# Shaping a nanobody against a bacterial peroxiredoxin

A glutamate sits on a loop of the target, a bacterial peroxiredoxin, offering its charged tip for hydrogen bonds with a nanobody. All structures and binding outcomes here are computed, so treat them as plausible estimates rather than measurements.

Target: MSELKVHDRAPDFELIGHDGETYRLADYRGQPVVIMFYPMDFSAVCSEEHACMLDAMSQFNRLEAQVFGISVDHKAAHAAFVKQKGLTYPLLADFHPKGAVGRLYGVYLEDKGFHARWTFVIDPEGRVSYIQKNQISEVPEIDDLVEAVKESL

Starting nanobody: QVQLVESGGGVVQTGDSLMLSCTVSGHTSNVVRVGWFRQTPRKQREFVAAINVFSGSTIYGNSVKGRFTVSRDNAKNMVYLRMNSLKPEDTAVYFCAVAEMLNPFADLERRYDYWGQGTQVTVSS

Folding the sequences together gives this model.
């Protein structure tokens, strides 16, 4: 299995978001992208992770950085989670084929049936510039993501 | 909920300038982009201009580029559209709209979450 590395071209994808819209990574050339893979909606750690990301959204918006959350949940679960938490970024459904995008990024855990908690920063040219690999029980370090976005510019 | 009120519309002559204002109120902390669109009776709504209120970055429709300028005053929660070198073809109802999420599709109506009531601009020959 090859592992995605810094400087690799980020695998393209097309996923349905919580809002029913289609999101394609290739549409975001010219701006940085933050892709936050996480296990599932509504769990305690995932809820804390999204709250921390939400608090940082003014910084990402100022940097013109697009944030996505990606889990294996169906778009209906994402919609309920976005509403419950007041999230201001799209949650994308890696639901069918299950974990297909997570497999391209090397984050789908076959023995668990959901994604690892890894976050990728993609530079404006579509290459991976930073990878934060967290344990399942570990909330991401958002300040490091903000700095990584600045460095990708 | 976000509320939008446009103002500054009116009747002007070809070649004149006019400035429209969009006052944004309510839960303004989530506002990321303010866009301007215009509507004539027989055409679909046309994208005019947009501004990211965090970065100040602007986007213009091809028909207005070089003539119109969008700007912001975050302290007043206002966004402006300065329209120079007006033509009869600029006659329309002008709407401002708010998006609460960043996206690259500033010209797509469905990416905007709240809309104003519109203000009429009429450019006489």
């Amino acid at each position: 299995m090859s592992e995605l590395k810094v400087h690799d071209r980020a695998p393209d994808f097309e996923l349905i978001g919580h809002d029913g819209e289609t999101y394609r990574l290739a549409d975001y050339r010219g701006q940085p992208v933050v892709i936050m893979f996480y296990p599932m909606d509504f769990s305690a750690v995932c809820s804390e992770e999204h709250a921390c990301m939400l608090d940082a959204m003014s910084q990402f918006n100022r940097l013109e950085a697009q944030v996505f959350g990606i889990s294996v949940d169906h778009k209906a679960a994402h919609a309920a989670f976005v509403k419950q938490k007041g999230l201001t970024y799209p949650l994308l459904a890696d639901f069918h084929p299950k974990g297909a995008v997570g497999r391209l990024y090397g984050v789908y855990l076959e023995d668990k049936g959901f994604h690892a908690r890894w976050t990728f920063v993609i530079d404006p040219e579509g290459r991976v510039s930073y990878i934060q690999k967290n344990q399942i029980s570990e909330v991401p370090e958002i300040d490091d993501l903000v700095e990584a976005v600045k460095e990708s510019l | 909920q976000v509320q939008l009120v446009e103002s500054g519309g009116g009747v002007v002559q070809t070649g004149d300038s006019l400035m429209l204002s969009c006052t944004v109120s309510g839960h303004t902390s989530n506002v990321v982009r303010v866009g301007w669109f215009r509507q004539t009776p027989r055409k679909q709504r046309e994208f005019v201009a947009a501004i990211n209120v965090f970065s100040g970055s602007t986007i213009y429709g091809n028909s207005v580029k070089g003539r119109f300028t969008v700007s912001r005053d975050n302290a007043k929660n206002m966004v402006y559209l300065r329209m120079n070198s007006l033509k009869p073809e600029d006659t329309a109802v002008y709407f401002c709209a708010v998006a609460e999420m960043l996206n690259p599709f500033a010209d797509l109506e469905r990416r905007y979450d709240y809309w104003g009531q519109g203000t009429q601009v009429t450019v006489s020959s």

Numbering runs sequentially along each chain, not by an antibody scheme. That glutamate, Glu64, accepts hydrogen bonds from Asn52 and Ser55 in the binder's CDR2 loop. CDR1 touches target Asn61 and Thr88, while CDR3 reaches across target Glu21, Tyr28 and Pro90.

Every mutation is in the binder. Each variant is built from and compared with the template, the best design so far.

## CDR2 and its neighboring loops

How would you describe the impact of F54L+N103D+P104L on binding?

Prediction: Strongly negative, most likely. In the template, Phe54 lies against target Ser58, Asn61 and Arg62, while in CDR3 Asn103 grazes target Gln66 and Pro104 rests on target Tyr28. The variant finds no reliable placement. Losing the rings or adding a charge could each be responsible.

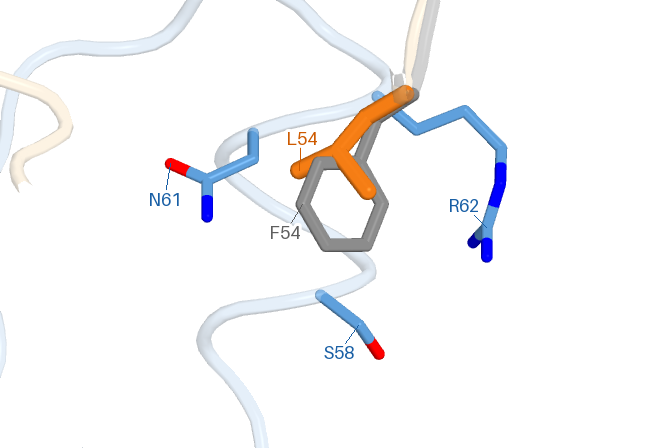
F54L, overlaid on the template's pose near target Ser58, Asn61 and Arg62, with the old side chain gray, the new one orange and target residues blue. Only one of the repeated predictions is pictured each time, with dashes for its possible hydrogen bonds; a bond that most other predictions lack is treated as absent in the text.

Is the N30Y+F54Y variant worse at binding than the template?

Prediction: Yes, far worse. Tyr30 in CDR1 still meets target Thr88, and Tyr54 keeps phenylalanine's partners on the helix. Binder Leu102 loses target Ala65, which hardly explains so large a drop.

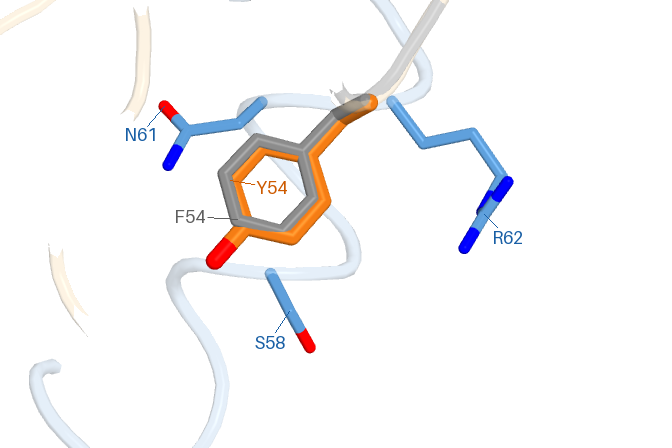
F54Y beside target Ser58, Asn61 and Arg62.

Does N30Y alone make this binder stickier?

Prediction: No, much less sticky. The ring touches target Thr88 as asparagine does, and binder Leu102 again loses target Ala65. N30Y is therefore costly by itself in this setting, though the contacts leave the reason unclear.

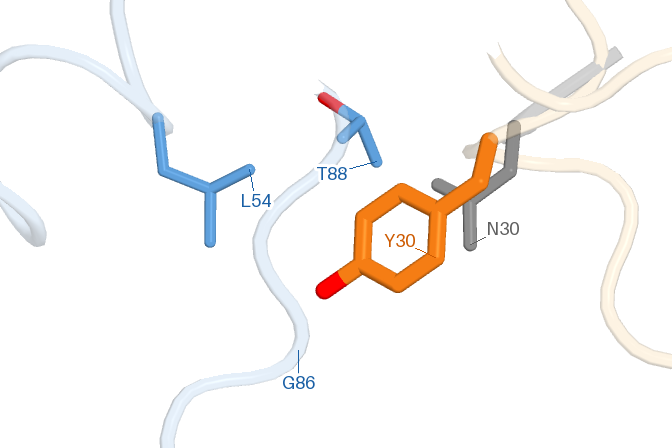
N30Y with target Leu54, Gly86 and Thr88.

What's the binding verdict on N30Y+F54Y+N103V?

Prediction: Favorable, with stronger binding. Positions 30 and 54 keep their partners. Where Asn103 grazes only target Gln66, Val103 also brushes target Tyr28 and Gln31. Its neighbors adjust: Leu102 gains target Gln66, Pro104 gains target Asp27, Phe105 trades target Asp27 for Gly30, and Met101 leaves target His18.

Only N103V separates this variant from N30Y+F54Y, so valine earns the credit in this background, perhaps because its branched, nonpolar side chain reshapes CDR3. All three mutations enter the template.

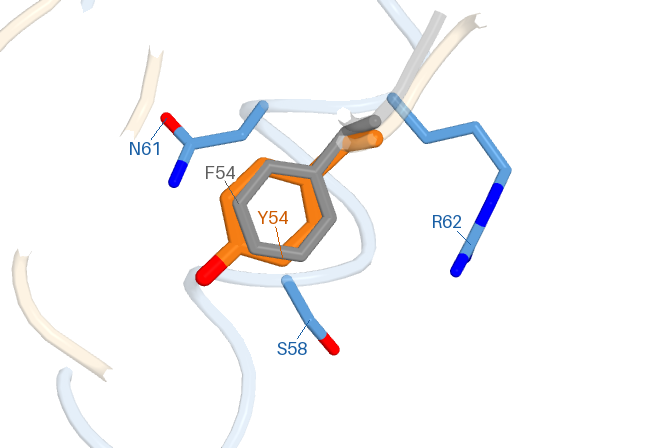
F54Y against target Ser58, Asn61 and Arg62.

## CDR3 and the center of the interface

How would L102I+P104G affect binding?

Prediction: Very negatively, most likely. Leu102 lies along target Glu64, Ala65 and Gln66, but the pose shifts and Ile102 meets target Tyr23 instead. Gly104 gives up proline's contacts with target Asp27 and Tyr28, and binder Phe105 loses its backbone hydrogen bond to target Gln31. Glycine's flexibility or isoleucine's branching near the backbone may unsettle the loop.

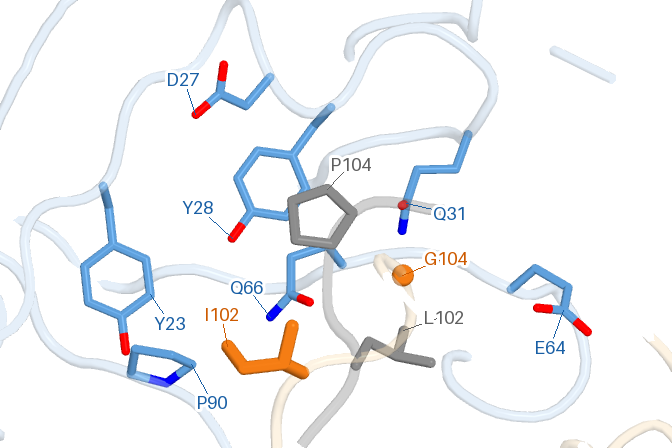
L102I+P104G among target Tyr23, Asp27, Tyr28, Gln31, Glu64, Gln66 and Pro90.

Is Y54S+L102I a worse binder than the template?

Prediction: Yes, much worse. No dependable pose emerges. Serine is probably too small to replace Tyr54 against target Ser58, Asn61 and Arg62, but disturbing Leu102 along target Glu64 to Gln66 may matter too.

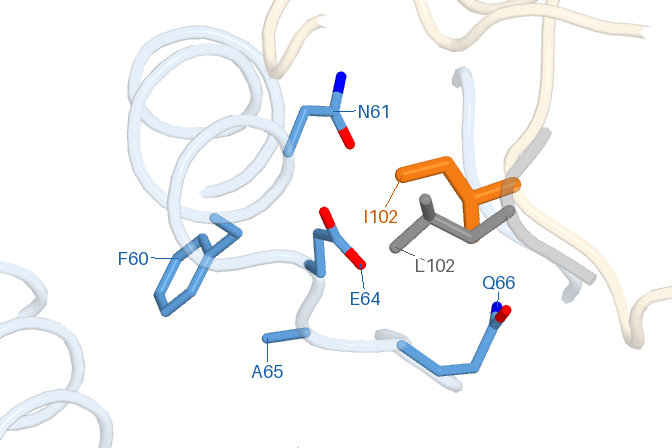
L102I near target Phe60, Asn61, Glu64, Ala65 and Gln66.

Does V31I+A99S+V103N make the nanobody stickier?

Prediction: No, far less sticky. Binder Val31 and Ala99 have no lasting target contact, and Val103 only skims target Tyr28, Gln31 and Gln66, yet the variant cannot be placed with confidence. This fits the earlier benefit of Val103, although the other mutations could alter loop shape.

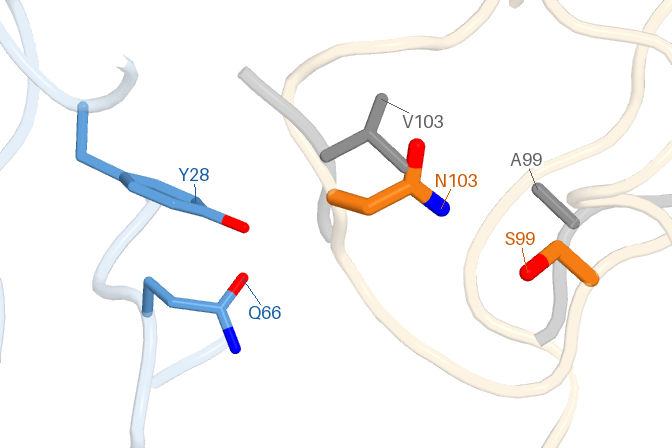
V103N and A99S with target Tyr28 and Gln66.

What's the verdict on M101S?

Prediction: Unfavorable, with much weaker binding. Met101 nestles against target Tyr89 and Pro90, whereas Ser101 scarcely reaches target Gln66. Binder Phe105 also lets go of target Gly30 and Gln31. A short, polar side chain apparently cannot replace methionine's long, nonpolar reach to those rings.

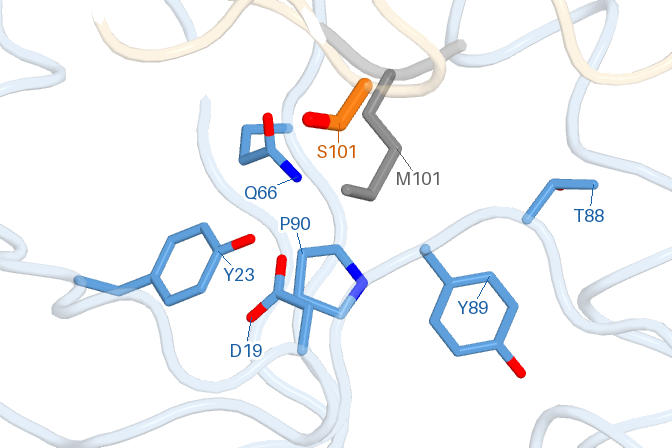
M101S among target Asp19, Tyr23, Gln66, Thr88, Tyr89 and Pro90.

What impact would you expect from V32I+S55A+M101N?

Prediction: A strongly negative one, most likely. In the template, Val32 touches target Asn61, Ser55 hydrogen-bonds to target Glu64, and Met101 covers target Tyr89 and Pro90. The variant has no trustworthy pose. Alanine lacks the bonding hydroxyl and asparagine brings polarity to a nonpolar contact, but their effects cannot be separated from that of V32I.

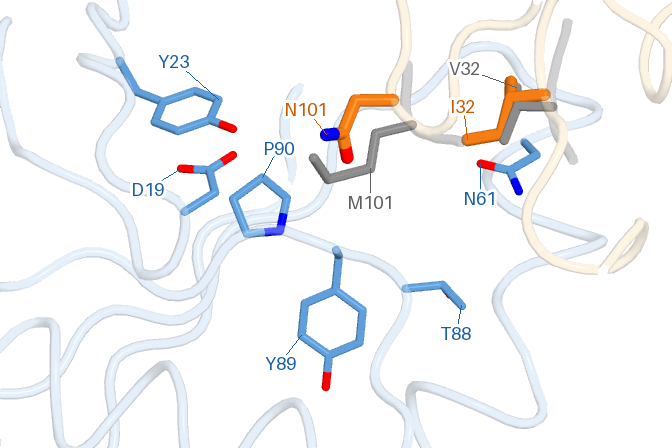
M101N and V32I with target Asp19, Tyr23, Asn61, Thr88, Tyr89 and Pro90.

## Around target Arg62 and Glu64

Is the Y54F variant worse at binding than the template?

Prediction: No, about equivalent. Either ring lies against target Ser58, Asn61 and Arg62, suggesting that the hydroxyl adds little. The template keeps Tyr54.

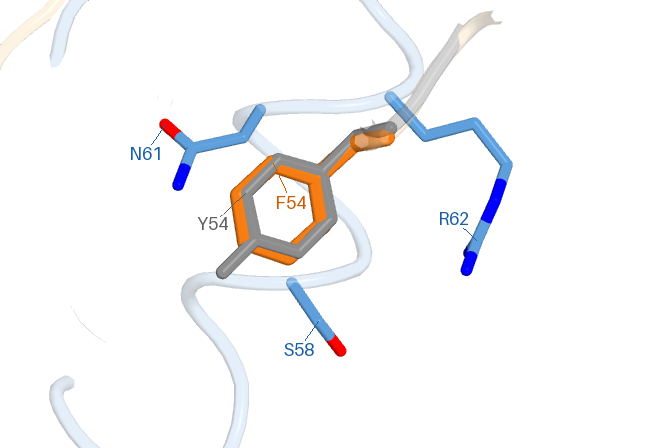
Y54F beside target Ser58, Asn61 and Arg62.

Does S55D make this binder stickier?

Prediction: No, much less sticky. Ser55 touches target Arg62 and hydrogen-bonds to target Glu64, while the aspartate variant has no convincing placement. Pairing with the arginine might look attractive, but aspartate cannot donate serine's hydrogen bond and probably repels the glutamate.

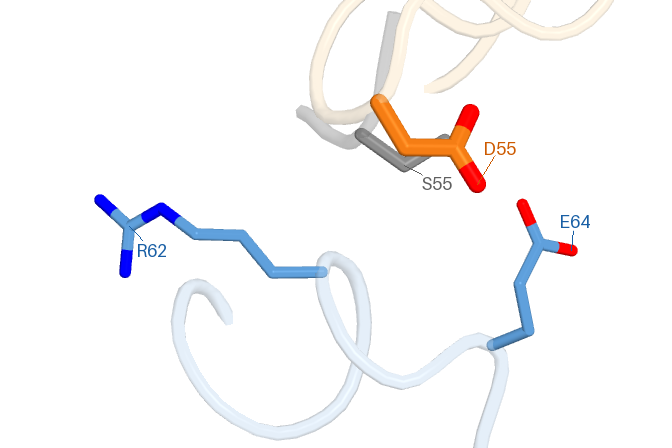
S55D with target Arg62 and Glu64.

What's the binding verdict on S55Q+P104R?

Prediction: Unfavorable, with far weaker binding. Arg104 keeps proline's contacts with target Asp27 and Tyr28 and adds hydrogen bonds to target Asp27, Tyr28, Arg29 and Gln31. Gln55, however, touches target Glu64 without serine's hydrogen bond, and binder Leu102 loses target Ala65 and Gln66. The change at 55 may outweigh the gains, even though binder Ser57 now bonds to that glutamate, but neither mutation is tested alone.

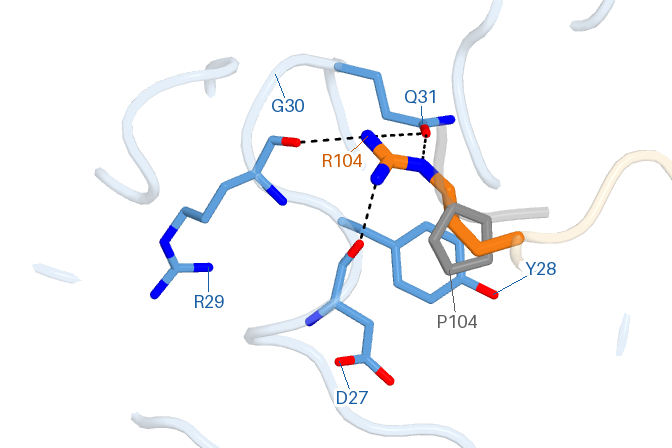
P104R alongside target Asp27, Tyr28, Arg29, Gly30 and Gln31.

How would you describe the impact of S55E+F105H?

Prediction: Sharply negative, most likely. The variant's placement is uncertain. As with S55D, an acid replaces the hydroxyl that bonds to target Glu64, so repulsion is plausible. Histidine is also smaller and more polar than Phe105, which rests on target Gly30, Gln31 and Glu64.

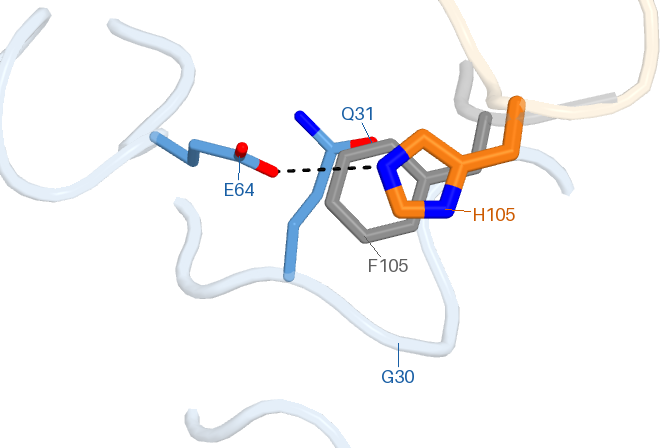
F105H near target Gly30, Gln31 and Glu64.

Does Y54L+S55F bind worse than the template?

Prediction: Yes, far worse. No reliable pose is found. Leucine removes the flat ring facing target Ser58, Asn61 and Arg62, while phenylalanine puts bulk where serine bonds to target Glu64. Either could spoil the fit.

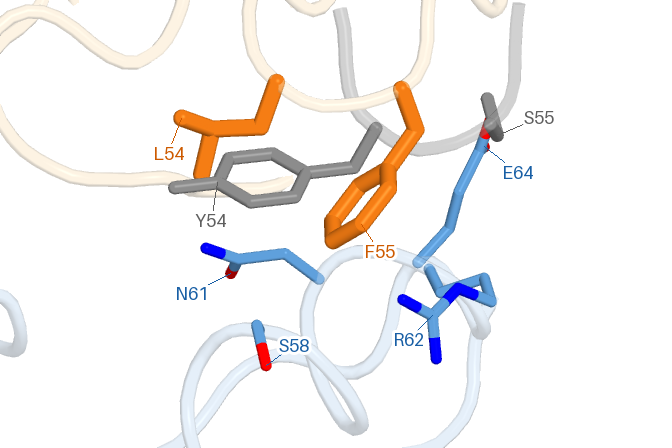
Y54L+S55F with target Ser58, Asn61, Arg62 and Glu64.

## CDR1, CDR3 and the surface around target Glu21 and Asp27

Does S29K+P104K make the nanobody stickier?

Prediction: Yes, stickier. Lys104 retains proline's contacts with target Asp27 and Tyr28 and adds a hydrogen bond to target Gln31. Its backbone, which has the amide hydrogen that proline lacks, also bonds to target Tyr28. Elsewhere, Tyr30 gains target Leu54 and Met101 regains target His18, while Leu102 stops resting against target Ala65 and Gln66.

Position 29 has no lasting target contact before or after, so Lys104 seems the likelier contributor, though it is not isolated. Arg104 makes similar bonds in the S55Q variant, hinting that keeping Ser55 matters. Both lysines join the template.

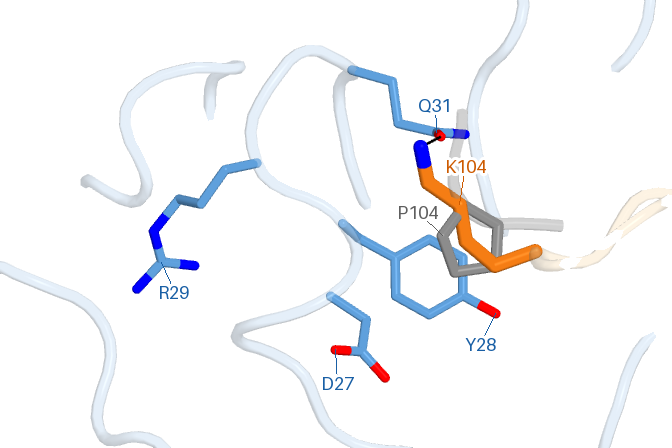
P104K beside target Asp27, Tyr28, Arg29 and Gln31.

What's the verdict on E100K?

Prediction: Favorable, with stronger binding. Both side chains merely graze target Thr88, and binder Tyr30 loses target Leu54, so contacts do not explain the gain. Reversing the charge may suit a site bearing Asp19, Glu21, Asp27 and Glu64. Lys100 is carried forward.

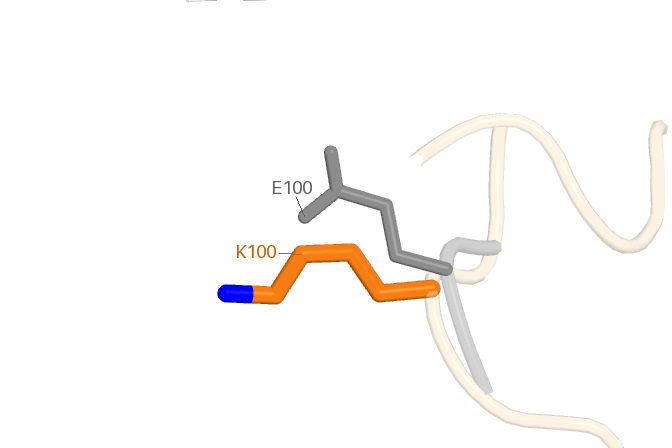
E100K, with no target residue close enough to be drawn.

How would V32G+F105I affect binding?

Prediction: Negatively, most likely. Val32 touches target Asn61 and Phe105 now rests on target Asp27, but neither replacement holds a steady contact. Binder Leu102 moves from target Glu64 to Asn61, and binder Arg111 switches its salt bridge from target Glu21 to Asp19. The smaller side chains probably leave the interface less well filled.

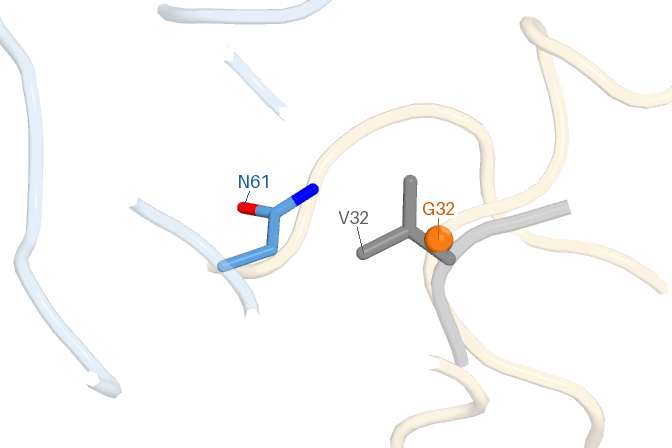
V32G next to target Asn61.

Is the L102I+R110Y variant worse at binding than the template?

Prediction: Yes, much worse. Ile102 keeps leucine's backbone hydrogen bond to target Gln66 but leans on target Asn61 instead of Glu64. Tyr110 replaces arginine's salt bridge to target Glu21 with a hydrogen bond, and binder Arg111 loses its bridge there too. Lost charge pairing is a plausible cause, although every variant containing L102I fares poorly.

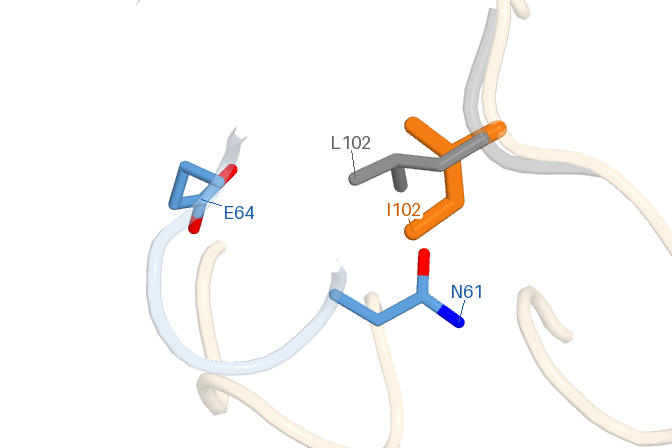
L102I with target Asn61 and Glu64.

## The interface as a whole

The best design carries S29K+N30Y+F54Y+E100K+N103V+P104K. Its modelled interface is confident, and it is predicted to bind far better than the starting nanobody.

Final nanobody: QVQLVESGGGVVQTGDSLMLSCTVSGHTKYVVRVGWFRQTPRKQREFVAAINVYSGSTIYGNSVKGRFTVSRDNAKNMVYLRMNSLKPEDTAVYFCAVAKMLVKFADLERRYDYWGQGTQVTVSS

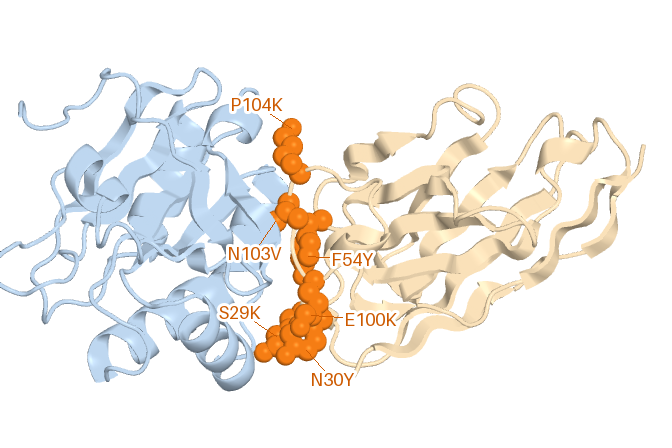
The final complex, with the target pale blue, the binder pale orange and side chains that differ from the start as orange spheres.

In CDR2, the predictions favor an aromatic ring at 54, either phenylalanine or tyrosine, against target Ser58, Asn61 and Arg62. Beside it they favor small, neutral Ser55, which joins Asn52 in bonding to target Glu64. In CDR1, Val32 covers target Asn61, while Tyr30 is carried along without evidence that it helps.

In CDR3, they favor long, nonpolar Met101 on target Tyr89 and Pro90, Leu102 along target Glu64, and Val103, which ends up against target Tyr23 and Pro90. Lys104 and aromatic Phe105 meet target Asp27. Positive charge appears welcome, both at Lys100 and where Arg110 and Arg111 pair with target Glu21.

The predictions argue most directly against an acid at binder position 55 and a short, polar residue at 101. With less certainty, because these mutations come in combinations, they also discourage bulk at 55, isoleucine at 102, glycine at 32 or 104, and losing the ring at 54 or the charge at 110.